# Antibody variants against a DUF5071 domain-containing protein

The target, a DUF5071 domain-containing protein from Bacilli: MGIEDLIPKDKFDDSHIDELNTIDKIEVIPILGTLLGWLKDPNWPVAQALFPVLPRFQFELIDHILEIFHSSDDIWKNEILLLMANFDKENIVILAPEIKRIMTNPTSGERLEGTVDYAKTLLDKFAL

The starting antibody Fv: VH: QVQLQESGPGLVKPSQTLSLTCSFSGFSLSTSDQRYGWIRQPSGKGLEWLAHIYWNDEKYYNPSLKSRLTISKDTSKNQVSLKITSVTAADTAVYFCAHGRYYEPRFDYWGQGTLVTVSS VL: DIQMTQSTSSLSASVGDRVTITCRASQSIFLRLNWYQQKPGKAVKLLIYYASVLKSGVPSRFSGSGSGTDYTLTISSLQQEDFATYFCQQLQKYPWTFGQGTKLEIK

Modelled complex:
């Protein structure tokens, strides 16, 4: 089975997501950006199934997360901030400058979509 | 300001169909990316999610009640409706409609509820 | 179905007390939990979503915490207007089930 067979085919295809818990991390790295894309809509079954699995890859996700925080998709940012509540503090510390930027200098979209509140909650959880 | 108001029959006899309507003011049902739900509460008991409908007519039902429930919306009347067939005393409850954005899995706005009693 | 248990159905406290209401899920729900406040004859209010995010306009004395299967709602200094019933709801998996509720009585 190739690694591409683990990429969900649609919003309902959650049948292979649990396999990400056992596969060697190195094999998953090429598809991590695609997997994060499924979190754009938190109502999709595939997004809900990925949510508990993705923190296994928290270090490998850092660059993708920074790209998302620099995007204009504020709903996606909100879901990423919620995902990061399940990360280890050491990886939150790496991301902390961007989380703090959301608090101190939010974009208009981040203000309107409540991204500031998600960022505050995350910083409070980790005492940052 | 968004307001939701439930209306229903008050009293329904067993085996009949219960029809409920939620009227919106200050908000148009033609708005994209929305969720409209029905939740009920039997006297002295907890809340039970019954169903919700999205702005695009996609519908979800509580599996324990699915064969008896129909949710619909009428954009021209600005109303969301729920029907429950073959009612029994177990369907006696306060019925709430509720609303939130599609992307936010939560119900931000609720009506005050309407009591429906099933009694012969 | 994910069962949500609020083990305390009724709780009495005085104005100024710190109150903790608990909610347990039958399986991990990964922070997908909301808290609601219900007063008789009034619309239900959303207080907290995603376990700990305070809804805009809700007083800062309310907070949520927890992980896995165990979640709490805390009121840091109880006010007279906090007399109500409090429900948790999980949103990890359909059906979106509620706890049975905890009635908070002020004495």
């Amino acid at each position: 089975m190739g690694i591409e067979d683990l990429i969900p085919k649609d919003k309902f295809d959650d049948s292979h997501i649990d396999e990400l818990n056992t596969i060697d991390k190195i094999e998953v790295i090429p598809i991590l950006g695609t997997l994060l894309g499924w979190l754009k809509d938190p109502n999709w079954p595939v997004a809900q199934a990925l949510f508990p699995v993705l923190p296994r890859f928290q270090f490998e996700l850092i660059d993708h997360i920074l790209e998302i925080f620099h995007s204009s998709d504020d709903i996606w940012k909100n879901e990423i901030l919620l995902l990061m509540a399940n990360f280890d503090k050491e990886n939150i510390v790496i991301l902390a400058p961007e989380i703090k930027r959301i608090m101190t200098n939010p974009t208009s979209g981040e203000r309107l979509e409540g991204t500031v509140d998600y960022a505050k909650t995350l910083l409070d959880k980790f005492a940052l | 300001q968004v307001q939701l108001q439930e209306s229903g029959p008050g009293l329904v006899k067993p085996s009949q169909t219960l029809s409920l309507t939620c009227s919106f003011s200050g908000f148009s049902l033609s708005t994209s990316d929305q969720r409209y739900g029905w939740i009920r509460q039997p006297s002295g008991k907890g809340l039970e999610w019954l169903a919700h409908i999205y702005w695009n007519d996609e519908k979800y039902y509580n599996p324990s009640l699915k064969s008896r429930l129909t949710i619909s919306k009428d954009t021209s009347k600005n109303q969301v409706s729920l029907k429950i067939t073959s009612v029994t005393a177990a369907d006696t409850a306060v019925y709430f409609c509720a609303h939130g954005r599609y992307y936010e899995p939560r119900f931000d706005y609720w009506g005050q509820g309407t009591l429906v009693t099933v009694s012969s | 179905d994910i069962q949500m248990t609020q083990s305390t159905s009724s709780l009495s406290a005085s104005v100024g007390d710190r109150v903790t209401i608990t909610c347990r899920a039958s399986q991990s729900i990964f922070l997908r939990l909301n808290w609601y406040q219900q007063k008789p004859g009034k619309a239900v209010k959303l207080l907290i979503y995603y376990a700990s995010v305070l809804k805009s306009g809700v007083p800062s004395r309310f907070s949520g915490s927890g992980s896995g299967t165990d979640y709490t709602l805390t009121i840091s200094s109880l006010q007279q207007e906090d007399f109500a019933t409090y429900f948790c709801q999980q949103l990890q998996k359909y059906p979106w089930t509620f706890g049975q509720g905890t009635k908070l009585e002020i004495k």

The site comprised a target loop around Asp41 and Asn43 and a helical surface including Phe51, Pro52, Ile75, Glu79, Leu82 and Tyr118. Binder residues are marked HC (heavy chain) or LC (light chain) and numbered sequentially along each chain.

At the start, HC Arg35, Tyr102 and Tyr103 met the target loop, while LC Phe30, Arg32, Tyr49, Tyr50 and Val53 lay against the helices. Target Glu113 formed a salt bridge with HC Arg101 but also sat near the like-charged HC Glu104.

Each variant was compared with its parent, the best design up to that point. All structures and binding effects were predicted by computation, and none was measured experimentally.

## LC Q92L

LC Gln92, in CDR-L3, only grazed target Gln48. Against the starting design, the Q92L variant was predicted to bind far tighter, and it became the parent.

The leucine lightly touched target Gln48 and Pro52. Elsewhere, LC Leu31 settled against target Ala85, and HC Glu104 no longer crowded target Glu113. A nonpolar neighbor probably suited the proline, though these indirect changes may also have contributed.

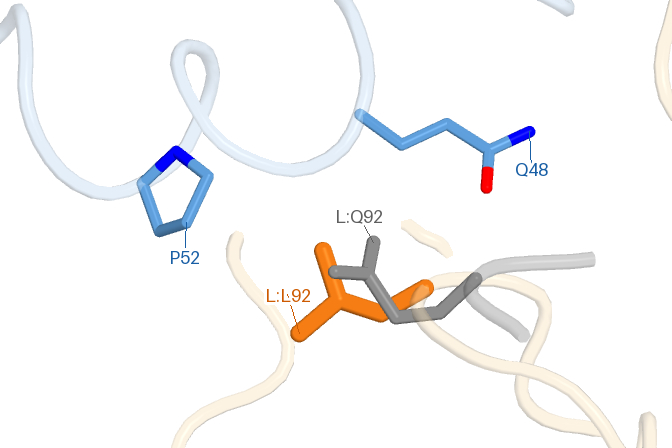
LC Q92L beside target Gln48 and Pro52, with the old side chain gray, the new one orange and target residues blue. In every panel, a dashed line is a polar contact in that particular model; the description keeps to bonds found in a majority of the models.

## HC Y102N

HC Tyr102, in CDR-H3, lay against target Asp41 and Asn43, hydrogen-bonding to the former and, through backbone, to the latter. With Y102N, predicted binding was greatly weakened relative to the parent.

Asparagine kept the backbone bond and added another hydrogen bond to target Asn43, but lost the packing and the Asp41 bond. A small amide apparently could not replace the ring's broad contact with this loop.

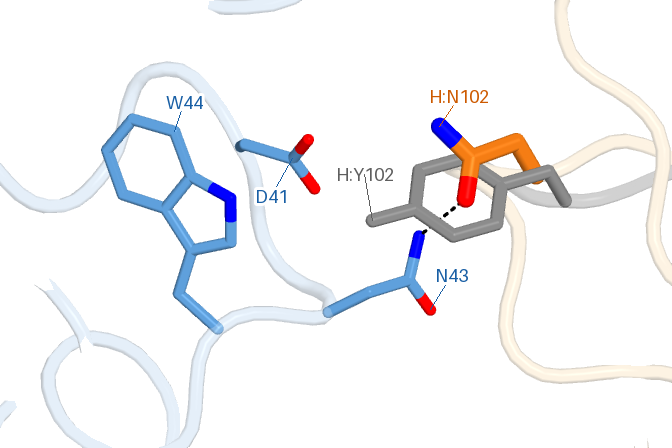
HC Y102N with target Asp41, Asn43 and Trp44.

## HC Y103V

In the parent, HC Tyr103 of CDR-H3 rested on target Pro42 and Ile75. The Y103V form was expected to grip the target less tightly.

Valine retained only the Ile75 contact. It was probably too short to span both the target's loop and its helix.

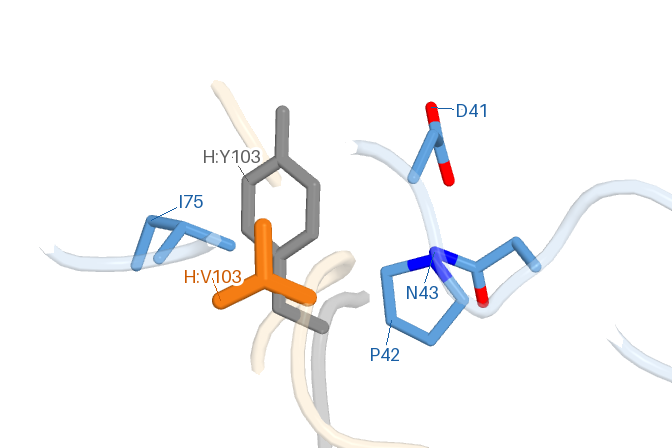
HC Y103V with target Asp41, Pro42, Asn43 and Ile75.

## LC R32Y

LC Arg32, in CDR-L1, lay against target Phe51 and formed a salt bridge with Glu79. Compared with the parent, the R32Y variant was predicted to bind far more weakly.

Tyrosine still met target Phe51 and hydrogen-bonded to Glu79, and LC Leu92 also reached Phe51. These contacts did not readily explain so large a loss. The rigid ring may have fitted poorly where a flexible chain had been.

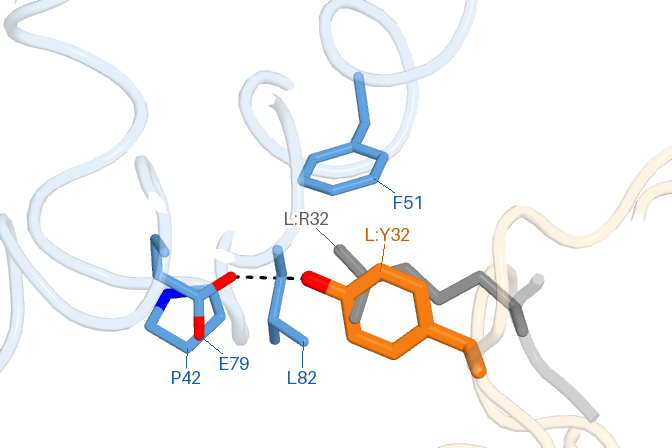
LC R32Y with target Pro42, Phe51, Glu79 and Leu82.

## LC L31T

LC Leu31, in CDR-L1, sat against target Ala85. The computed call for L31T was weakened binding relative to the parent.

Threonine lost that contact and only brushed target Asn86. The shorter, more polar side chain likely gave up a small hydrophobic patch.

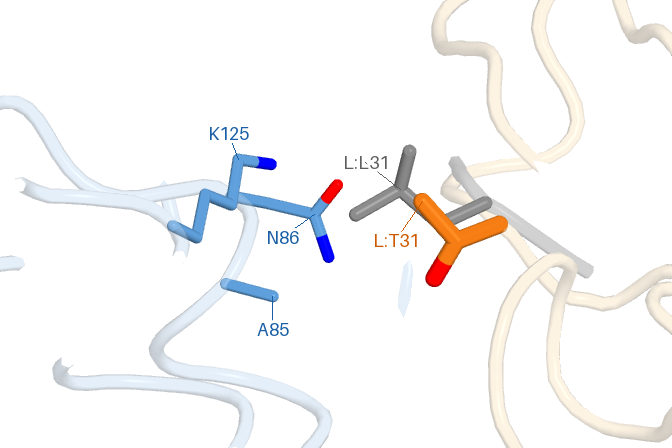
LC L31T with target Ala85, Asn86 and Lys125.

## LC F30L

LC Phe30, in CDR-L1, nestled against target Phe51, Pro52 and Asn86. The F30L form was modelled as gripping far less tightly than the parent.

Leucine touched the same residues, so the contacts alone did not explain the drop. A flat aromatic face may have matched the target's phenylalanine and proline rings better than a branched chain did.

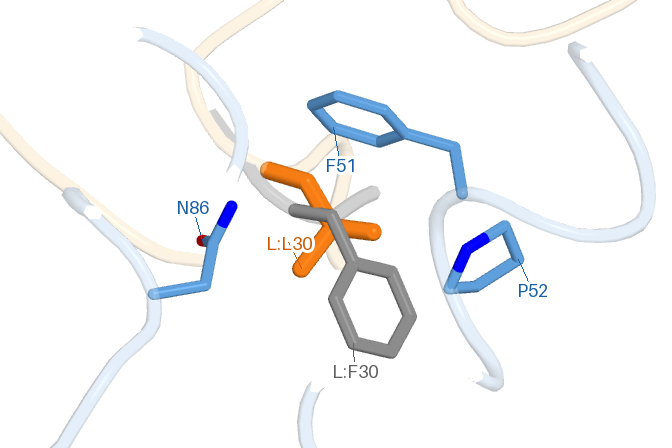
LC F30L with target Phe51, Pro52 and Asn86.

## LC F30R

Arginine next replaced the LC Phe30 ring that met target Phe51, Pro52 and Asn86. Against the parent, this variant was predicted to bind much more weakly.

Its placement on the target was too uncertain to assign contacts. Bringing a charge onto a largely nonpolar patch was a plausible cause.

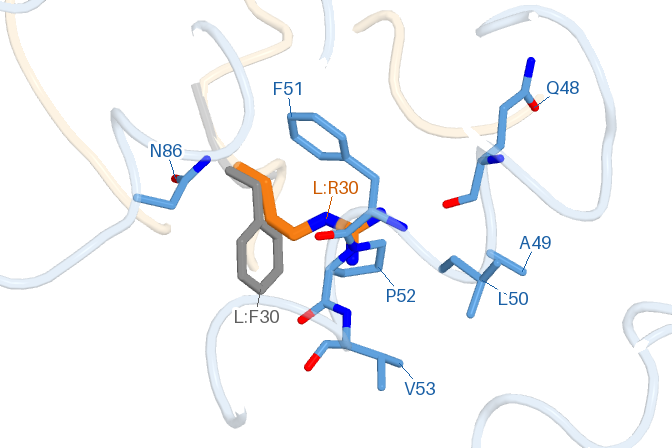
LC F30R laid onto the parent's pose, near target Gln48, Phe51, Pro52 and Asn86.

## LC L92D

LC Leu92 made only glancing contact with target Gln48 and Pro52. With L92D, computed binding was sharply weakened relative to the parent.

No reliable bound arrangement emerged. Aspartate is costly to remove from water, and the result suggested a preference for a nonpolar residue here, consistent with leucine outranking glutamine.

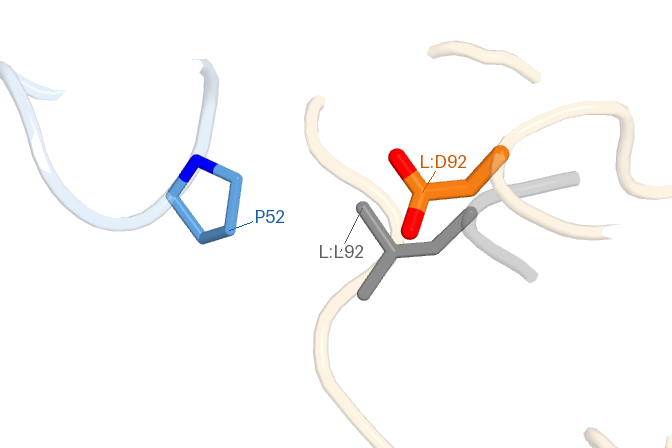
LC L92D with target Pro52.

## LC F30N

This edit put a small amide in place of LC Phe30, which covered target Phe51, Pro52 and Asn86. The F30N form was expected to hold the target far less tightly than the parent.

The complex could not be modelled with confidence. As with leucine and arginine, loss of the aromatic surface seemed the likeliest reason.

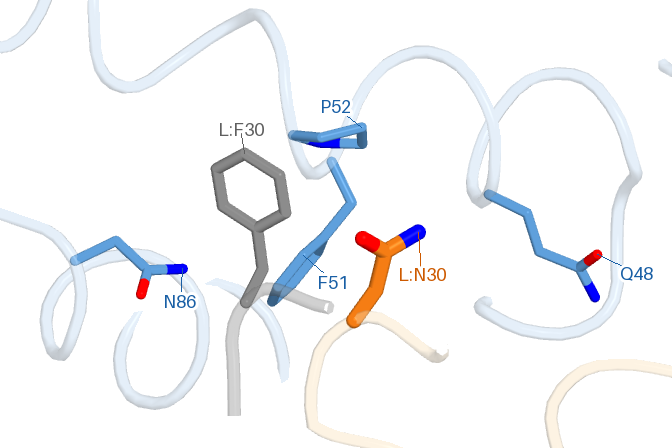
LC F30N with target Gln48, Phe51, Pro52 and Asn86.

## LC R32V

Valine replaced LC Arg32, the partner of target Phe51 and Glu79. Set against the parent, the R32V variant was predicted to bind far more weakly.

Valine kept the Phe51 contact but offered nothing to Glu79. A short, branched, nonpolar side chain probably suited the acid's surroundings poorly.

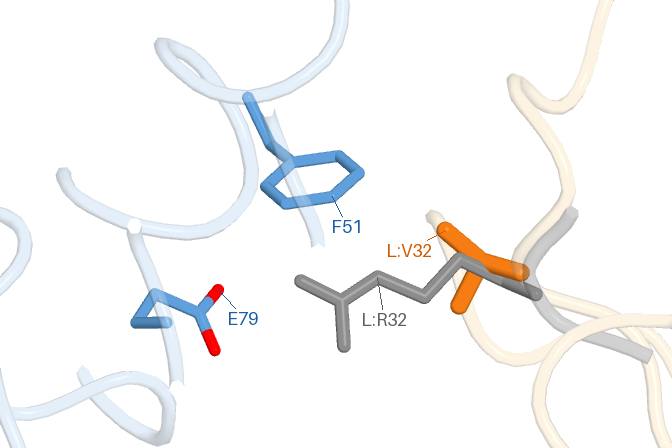
LC R32V with target Phe51 and Glu79.

## HC P105L

HC Pro105, in CDR-H3, had no consistent contact with the target. The computed call for P105L was greatly improved binding, and the edit joined LC Q92L in the new parent.

Leucine just reached target Pro42 and Asn43. Such light contact hardly accounted for the size of the gain, so releasing proline's backbone constraint may also have helped CDR-H3 settle.

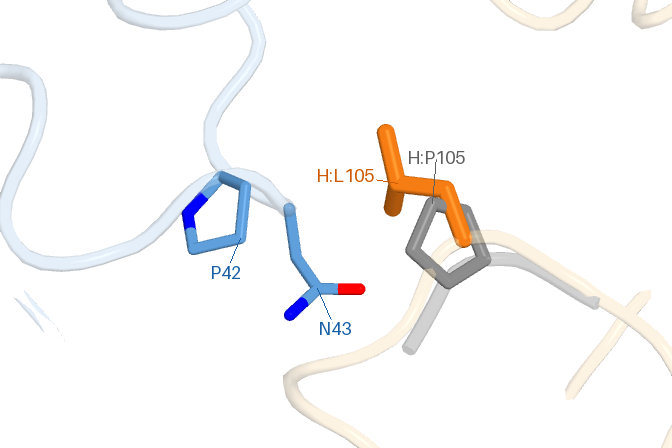
HC P105L with target Pro42 and Asn43.

## LC R32S

In the new parent, LC Arg32 still contacted target Phe51 and paired with Glu79. The R32S form was predicted to grip less tightly.

Serine lost the salt bridge and scarcely reached Phe51. LC Tyr50 left target Tyr118, met Phe51 and hydrogen-bonded to the Leu82 backbone. That shift may have partly compensated for the much shorter side chain.

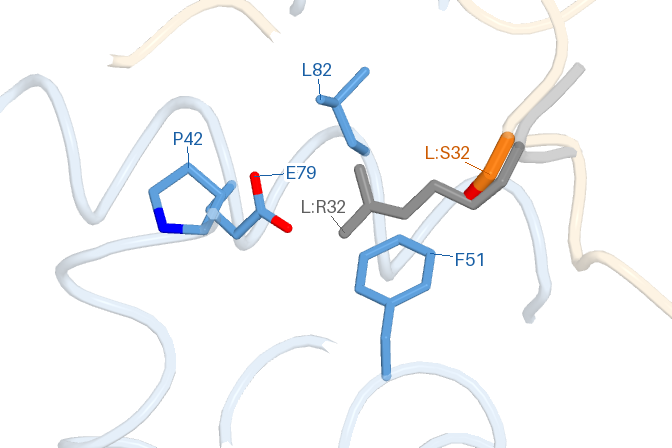
LC R32S with target Pro42, Phe51, Glu79 and Leu82.

## LC Y94T

LC Tyr94, in CDR-L3, leaned on target Gln48. The Y94T variant and the parent were predicted to bind about equally, and the parent was kept.

Threonine only skimmed Gln48, which suggested that close packing there contributed little.

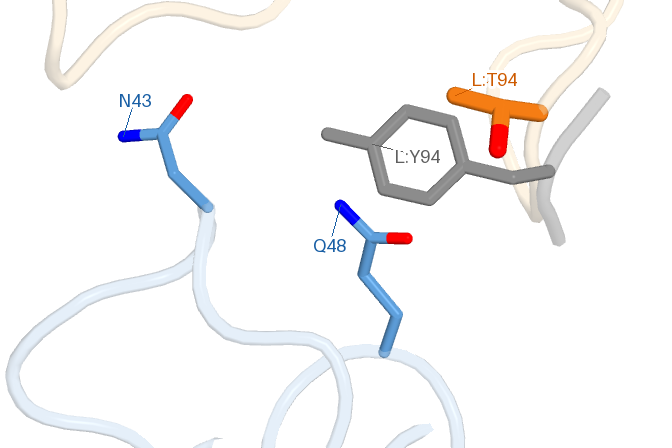
LC Y94T with target Asn43 and Gln48.

## LC F30L on the parent carrying HC P105L

Here LC Phe30 touched target Phe51, Pro52 and Asn86 and also made a backbone hydrogen bond to Asn86. With F30L, predicted binding was weakened relative to the parent, less severely than before.

Leucine kept the packing partners but lost the hydrogen bond, while LC Val53 gained contact with target Tyr118. A loss in both backgrounds supported a preference for the ring.

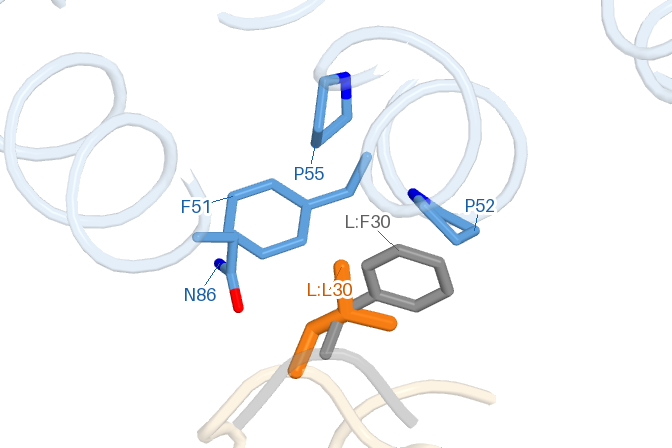
LC F30L with target Phe51, Pro52, Pro55 and Asn86.

## LC R32Q

This edit removed the charge of LC Arg32, which bridged to target Glu79 and lay on Phe51. The R32Q form was expected to grip about as tightly as the parent and was not carried forward.

Glutamine kept the Phe51 packing without the salt bridge, and LC Tyr50 changed partners as it had with serine. The charge thus seemed dispensable in this parent. A long, flexible, polar side chain best explained the series, although tyrosine and valine had been tried in an earlier background.

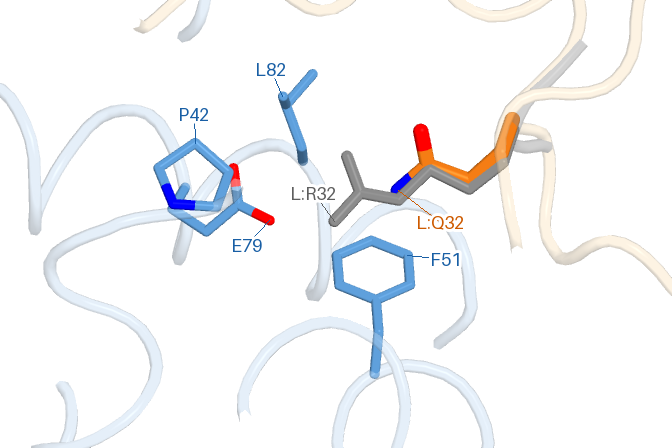
LC R32Q with target Pro42, Phe51, Glu79 and Leu82.

## HC Y60M

HC Tyr60, in CDR-H2, made faint contact with target Phe12, Asn43 and Pro45. Against the parent, the Y60M variant was predicted to bind tighter, and the edit was kept.

Methionine settled against target Trp44. HC Tyr54 and Glu58 also closed onto that tryptophan, and HC Tyr102 hydrogen-bonded to it. The slimmer, flexible side chain probably let these residues gather around the indole ring.

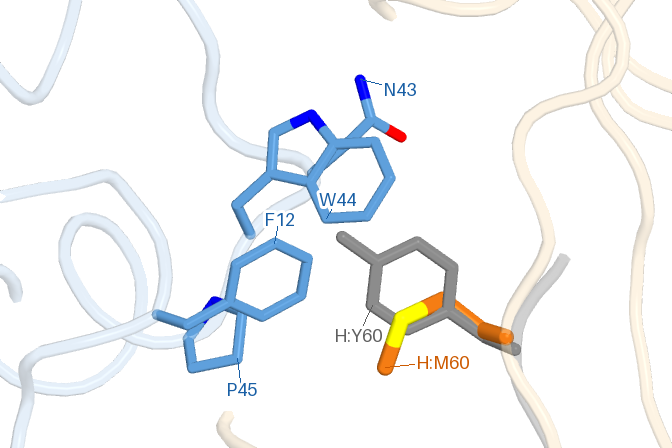
HC Y60M with target Phe12, Asn43, Trp44 and Pro45.

## LC Q92L + HC P105L + HC Y60M

The best design overall carried these three edits. It was predicted to bind far better than the start, with a confidently modelled interface.

Its sequence: VH: QVQLQESGPGLVKPSQTLSLTCSFSGFSLSTSDQRYGWIRQPSGKGLEWLAHIYWNDEKMYNPSLKSRLTISKDTSKNQVSLKITSVTAADTAVYFCAHGRYYELRFDYWGQGTLVTVSS VL: DIQMTQSTSSLSASVGDRVTITCRASQSIFLRLNWYQQKPGKAVKLLIYYASVLKSGVPSRFSGSGSGTDYTLTISSLQQEDFATYFCQQLLKYPWTFGQGTKLEIK

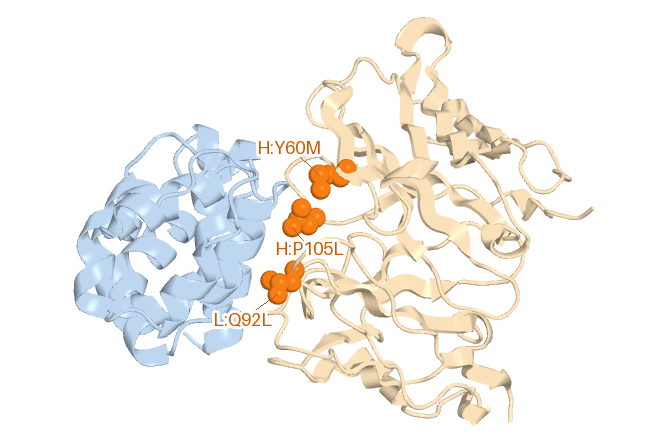
The whole final complex, with the target pale blue, the binder pale orange and the side chains that differ from the start as orange spheres.

## What the predictions favored

On the target's helices, the predictions favored an aromatic ring at LC 30, against Phe51, Pro52 and Asn86. Leucines were preferred at LC 31 and LC 92, facing target Ala85 and Pro52. LC 32 did best with a long, flexible, polar side chain, arginine or glutamine, lying along target Phe51.

On the target loop from Asp41 to Trp44, they favored tyrosines at HC 102 and HC 103, leucine at HC 105 beside target Pro42, and methionine at HC 60 against target Trp44. LC 94 was more tolerant, accepting tyrosine or threonine.

The predictions argued against shrinking either of those CDR-H3 tyrosines, replacing the LC 30 ring, putting polar or charged groups at LC 30, 31 or 92, and using short or aromatic side chains at LC 32. In these models, a new hydrogen bond did not make up for lost packing.